# Nanobody edits against an HMA domain-containing protein

Target, an HMA domain-containing protein from Bacteroidota: MATLKFKTTLMCSGCVSKVQGPLDKMEGVQNWTVDTDSADKTLTVEVDNPEVGEKVTEAVKKFGFECEPA

Starting nanobody, numbered sequentially along the chain: QVKLEESGGGSVQAGGSLRLSCAASGHTSSFIRMGWFRQVPGKEREGVARINLEYGIPWYADSVRDRFTISQDNAKNTVYLQMNSLKLEDTAIYYCTLTYNAGETGIRLETVWGQGTQVTVSS

Computed backbone of the complex, before any changes:
């Protein structure tokens, strides 16, 4: 299990709500947290393997947010 | 202070059932997600089941799908894990987890862990 961090544009509760369902259901995601008060709006994800990070990035970007490895 | 109260562990023969409970308390209305991880000594912990408390949709690891059921109470601060058809490989320490919003103005999600509950399955 690996911990991945992403720089995002998730700015508020509404933004977080849009990605919550997809992340909660994502195969290989064991846990996730976000800090919208941090400079990078850091999304932290615990994953089964690092390859899951591509799926996390894709899911977040689908809603129009930036999401890049930090 | 957010706290977790775990109960329901113990020993059972293979094929049997156990029910775990985990109750969250503390000064917050922003409990987001609850569930269980488990750990066999010498191995990494793995997620078992979790539920988003707002919309009630569960997730299960493939190894427990169709045997374990996670549910929540009406107040959405207590979750239960019904473990049926237990196998020797289900023997582990089961840790309740809670993710909640600790932020004052924004979203700052934090995850807290329970002390763990031993589950032992014997043949």

All structures and binding effects here are model predictions, so experiments might show something different.

## The CDRs along the target's W32 strand

The first mutant combines R33K, R50P, N52Y and L109Y. In the starting nanobody, R33 forms a salt bridge with target D24 and hydrogen bonds to target N31 and the W32 backbone. R50 bonds to the target backbone at D24, V29 and Q30, N52 bonds to target D24, and L109 lies against target W32, T33 and V34. Relative to the start, which serves as the first baseline, predicted binding deteriorates sharply. No reliable pose emerges, perhaps because so many contacts are disturbed at once.

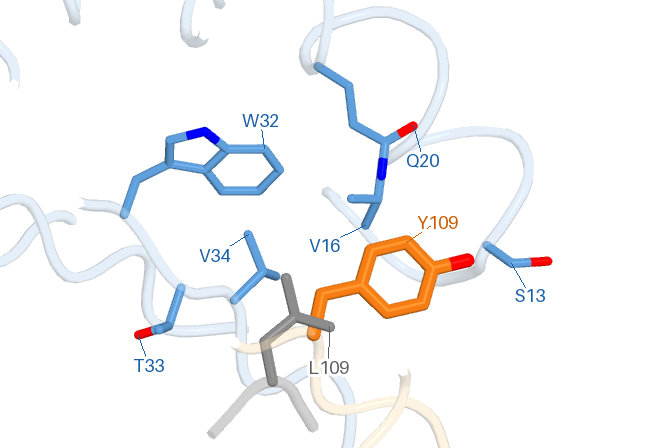
L109Y near target V16, Q20 and W32 to V34, with the old side chain gray, the new one orange and target residues blue. Throughout, dashed lines are the polar contacts of just the one model drawn; the text follows the consensus of the predictions, so the two can differ.

Next come I32V and I107V. Binder I32 only grazes target Q20, while I107 rests on target S13, V16 and T36 and bonds to T36 through its backbone. Bearing these edits, the nanobody is predicted to bind more strongly, and it becomes the baseline. V32 still grazes target Q20, and V107 keeps everything except the packing against target T36. The contacts do not explain the gain.

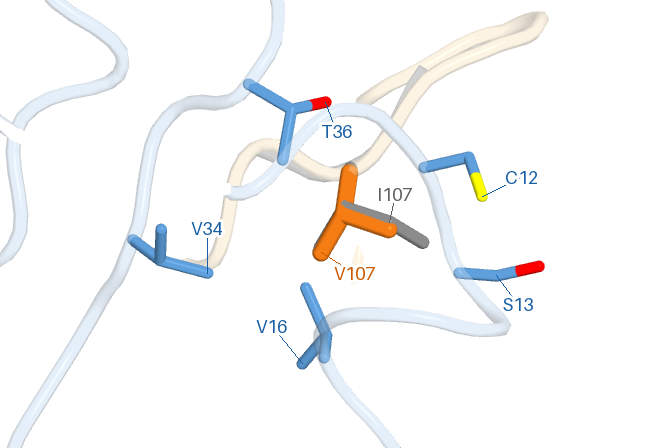
I107V beside target S13, V16 and T36.

T99I, G106A, L109I and T111L all lie in CDR3. T99 brushes target N31 to T33, G106 brushes target T36 and D37, L109 pairs backbone to backbone with target V34, and T111 bonds to target N31. Modelled binding trails the baseline by a wide margin, and the pose is uncertain. Leucine lacks threonine's hydrogen-bonding hydroxyl, which may contribute.

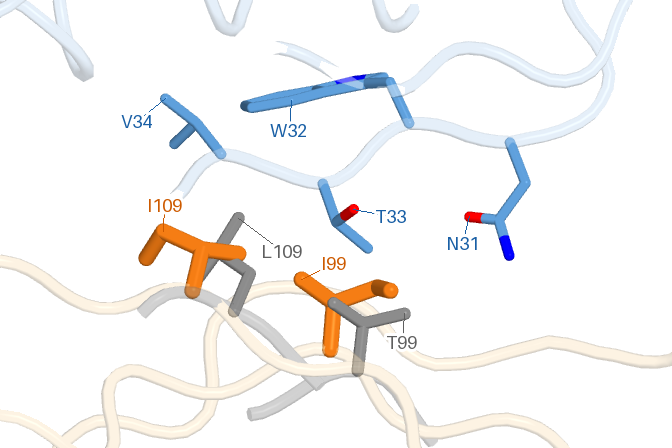
L109I and T99I beside target N31 to V34.

Another mutant carries R33T, G106A, V107A and L109I. These replace the arginine that pairs with target D24 and three residues that together touch target S13, V16 and W32 to D37. Swapped into the baseline, they severely impair predicted binding. The nanobody cannot be placed with confidence; lost charge at position 33 and reduced packing at 107 are plausible causes.

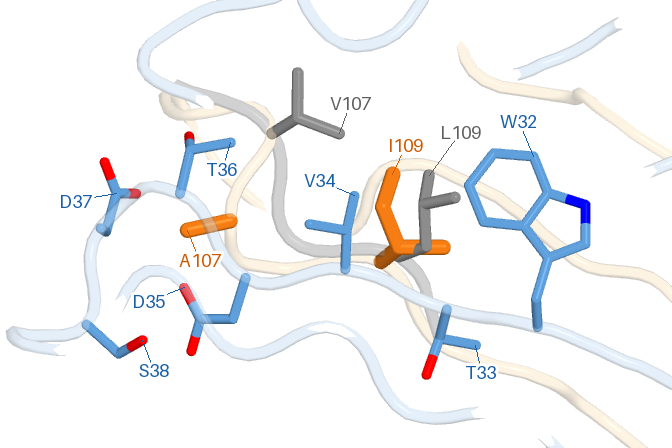
V107A and L109I, laid onto the baseline pose, along target W32 to S38.

## The loops near target Q20 and D37

N52R, T99V, G103S and E104R arrive together. N52 bonds to target D24, T99 lightly touches the target strand, and G103 and E104 make no lasting contact. The computed outcome is a gain in binding, so all four edits join the baseline. R52 now leans on target Q20, S103 hydrogen bonds to target D37, and the unedited R108 gains a salt bridge to that same aspartate. V99 remains marginal and R104 has no steady partner. Better engagement of the acidic target loop probably helps, though no edit is tested alone.

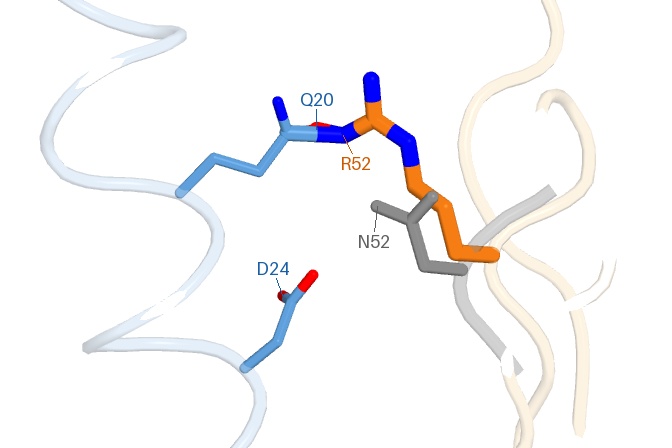
N52R beside target Q20 and D24.

S103R and G106A replace the serine bonded to target D37 and the glycine skimming target T36 and D37. Relative to the new baseline, predicted binding deteriorates. R103 forms a salt bridge with target D37, but binder R108 loses its own, while A106 keeps only faint contacts. The two arginines may compete for one carboxylate, so a new salt bridge need not be a net benefit.

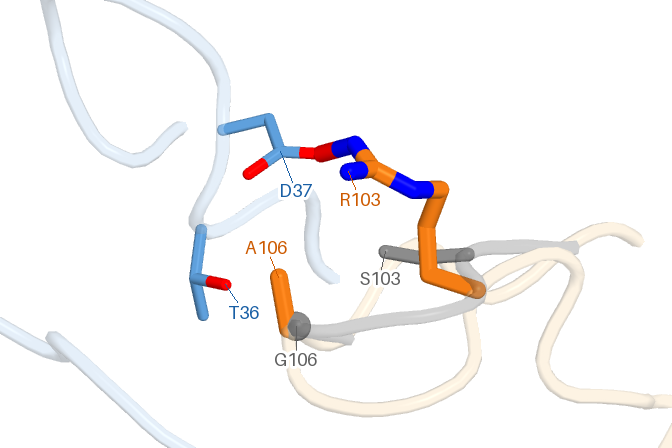
S103R and G106A near target T36 and D37.

F31I, Y100R, A102V and R104T alter residues with no stable target contact. With these edits, the nanobody is expected to bind less strongly than the baseline. The new residues also lack steady partners, and V107 adds packing on target V34, so the contacts leave the loss unexplained. The replaced residues might help shape the loops.

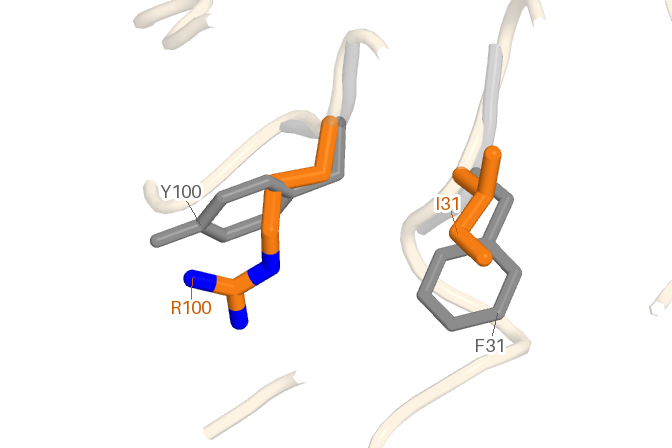
F31I and Y100R, with no target residue close enough to draw.

## The arginines facing target D24 and D37

V32I, R33L, R50G and G106N change both arginines that bond to the target between D24 and W32, plus light contacts with target Q20, T36 and D37. Predicted binding falls far behind the baseline, with no dependable pose. Neither leucine nor glycine has a side chain that can donate hydrogen bonds, which probably undoes this polar network.

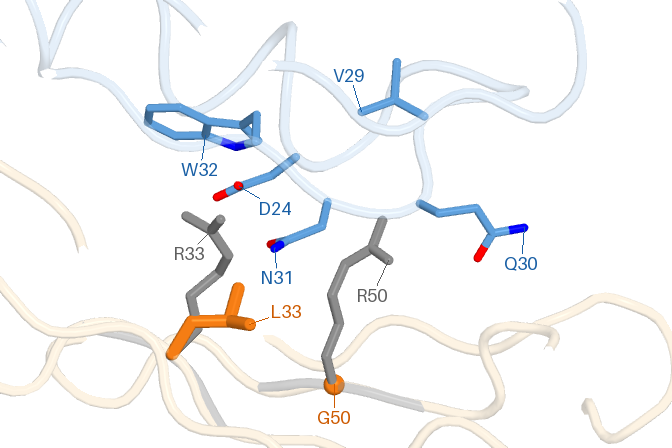
R33L and R50G, laid onto the baseline pose, near target D24 and V29 to W32.

The next mutant has R33K, S103K, G106D and R108P. R33 pairs with target D24, S103 and R108 hold target D37, and G106 sits close to it. Placed in the baseline, these edits greatly weaken modelled binding, and the arrangement of the complex is unclear. Lysine may not reproduce arginine's several bonds, proline cannot form a salt bridge, and D106 could repel target D37.

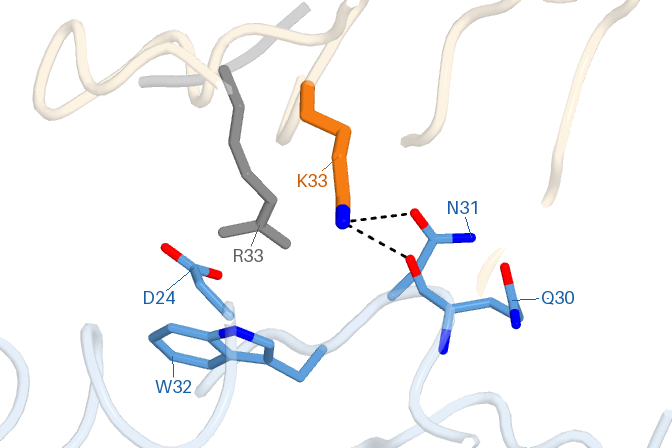
R33K near target D24, N31 and W32.

In W59D with R108I, the old tryptophan just reaches target D24, while the arginine lies on target D35 and pairs with target D37. The predicted outcome is a large loss of binding against the baseline. I108 touches both aspartates but offers no opposite charge, and D59 sits near target D24. Both edits seem poorly matched to these acidic patches.

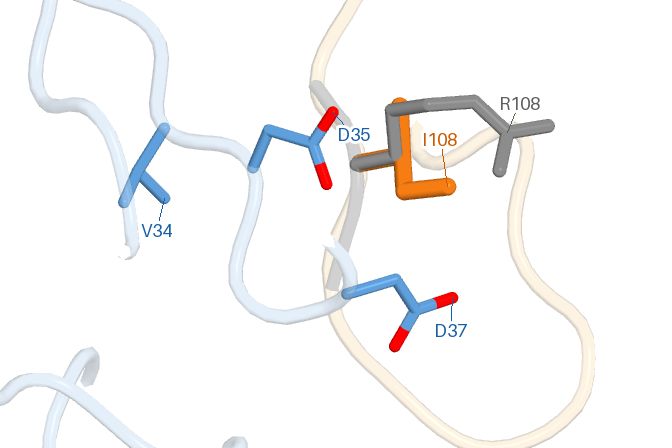
R108I beside target V34, D35 and D37.

## CDR3 against target W32, T33 and V34

V99P and L109Y replace a valine that skims target N31 and T33 and the leucine seated on target W32 to V34. Compared with the baseline, computed binding deteriorates steeply. No trustworthy pose shows why, but proline may distort the base of CDR3, and tyrosine may fit the leucine's site poorly.

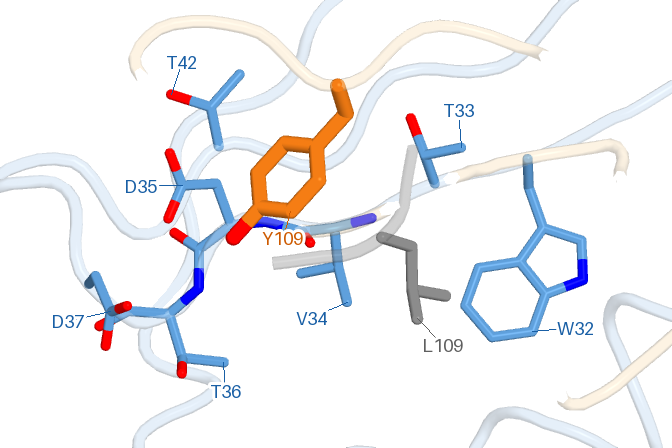
L109Y, laid onto the baseline pose, along target W32 to D37.

W59M and L109I change the tryptophan at the edge of target D24 and the same strand-packing leucine. Carrying both, the nanobody is predicted to bind much less strongly than the baseline, and its placement is unresolved. Isoleucine branches closer to the backbone than leucine and might upset the pairing with target V34, although W59M could also be responsible.

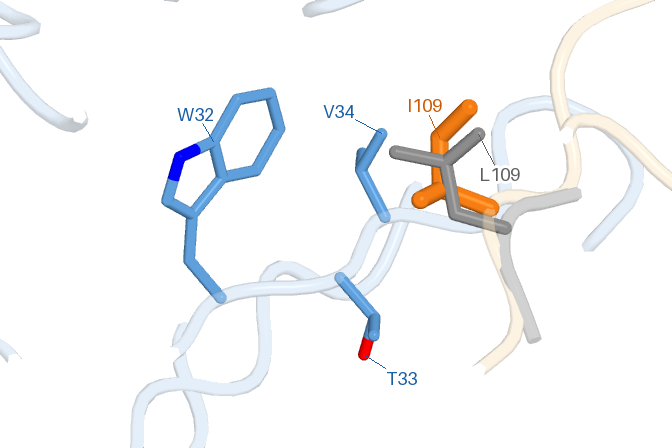
L109I beside target W32, T33 and V34.

V99I and L109E again alter the light contact with target N31 and T33 and the packing on target W32 to V34. Modelled binding lags far behind the baseline. I99 remains marginal, and E109 bonds to the target V34 backbone but packs only against target T33. Elsewhere, R33 loses its links to target D24 and N31, and R52 leaves target Q20. A charge on this largely nonpolar patch may unsettle the wider interface.

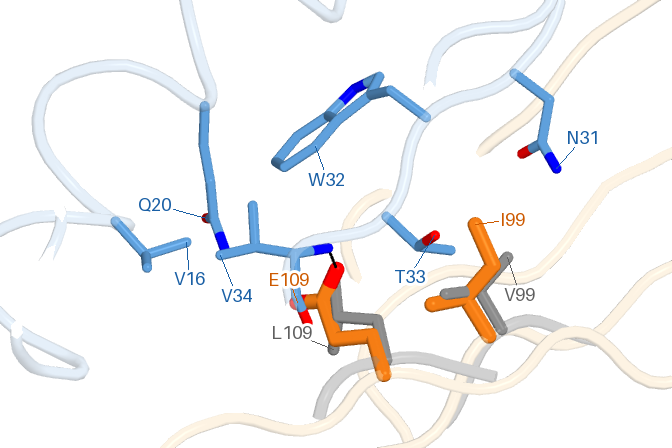
L109E and V99I near target V16, Q20 and N31 to V34.

R33L and L109Y replace the arginine bonded to target D24, N31 and W32 and the leucine lying along the target strand. Introduced into the baseline, they heavily impair predicted binding. Y109 keeps the leucine's contacts and adds target V16, while F37 and V107 gain packing on target M1 and V34, respectively. L33, however, scarcely reaches target N31. The extra packing apparently cannot make up for the lost polar bonds, though tyrosine may carry its own cost.

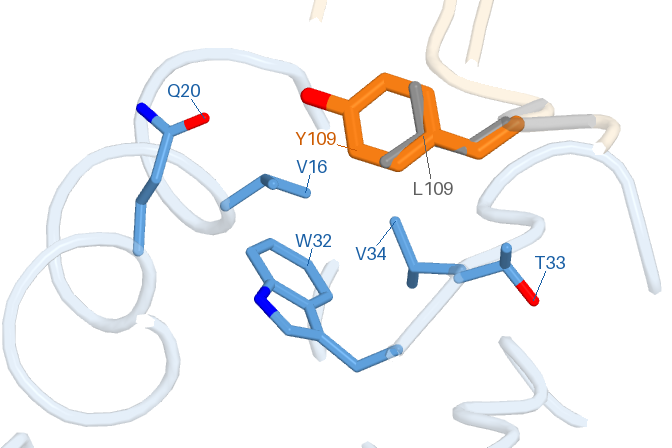
L109Y among target V16, Q20 and W32 to V34.

## CDR1 and CDR2 at the target helix

R33T and R52Y remove the arginines that meet target D24 and Q20, respectively. The expected outcome is a major loss of binding from the baseline, without a credible pose. Threonine is probably too short to replace the bonds of R33, and it has no charge.

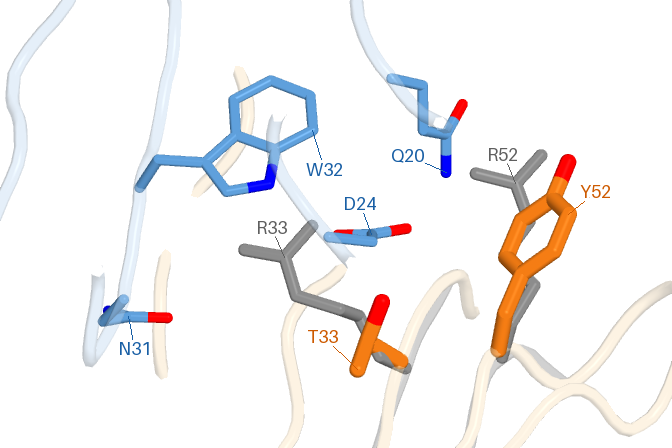
R52Y and R33T near target Q20, D24, N31 and W32.

R50N and R52F replace the arginine bonded to the target backbone at D24, V29 and Q30 and the one resting on target Q20. Relative to the baseline, predicted binding worsens drastically, and no firm pose results. Asparagine can donate hydrogen bonds, but it likely lacks the reach to span those three backbone groups.

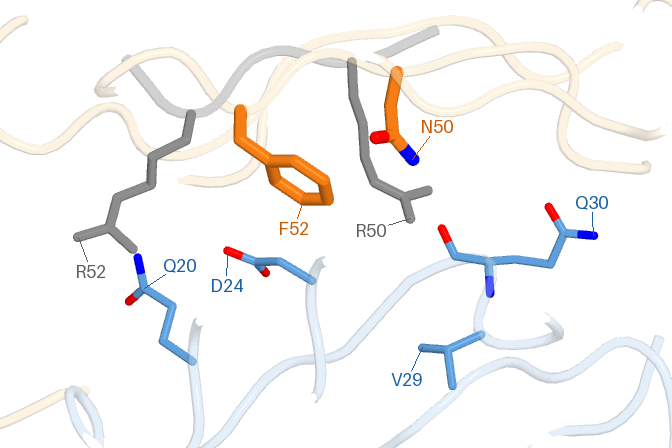
R50N and R52F near target Q20, D24, V29 and Q30.

## The whole interface

The best design carries I32V, N52R, T99V, G103S, E104R and I107V, and is predicted to bind far better than the start: QVKLEESGGGSVQAGGSLRLSCAASGHTSSFVRMGWFRQVPGKEREGVARIRLEYGIPWYADSVRDRFTISQDNAKNTVYLQMNSLKLEDTAIYYCTLVYNASRTGVRLETVWGQGTQVTVSS

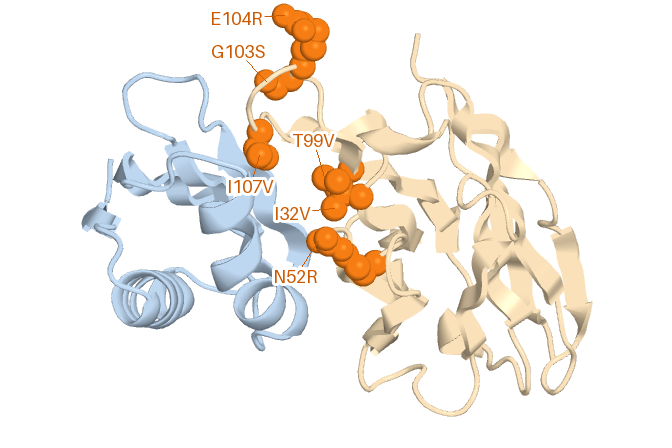
The final complex, with the target pale blue, the binder pale orange and side chains that differ from the start as orange spheres.

The predictions favor a nanobody that pairs its CDR3 backbone with target V34 and T36 and has polar anchors on either side. On one side, they favor arginine at binder position 33 for target D24, N31 and W32, and at 50 for the nearby target backbone. On the other, S103 and R108 share target D37. Between them, modest nonpolar side chains suit the surface: leucine at 109 on target W32 to V34, and valine at 107 on target S13 and V16. Binder R52 and T111 add contacts with target Q20 and N31.

The predictions disfavor replacing binder R33, R50, R108 or L109, even with near relatives such as lysine at 33 or isoleucine at 109. Mutants that add acidic residues at the interface, bring a second arginine to target D37 or replace binder G106 also fare worse. Because every mutant combines edits, these preferences for single positions remain inferences.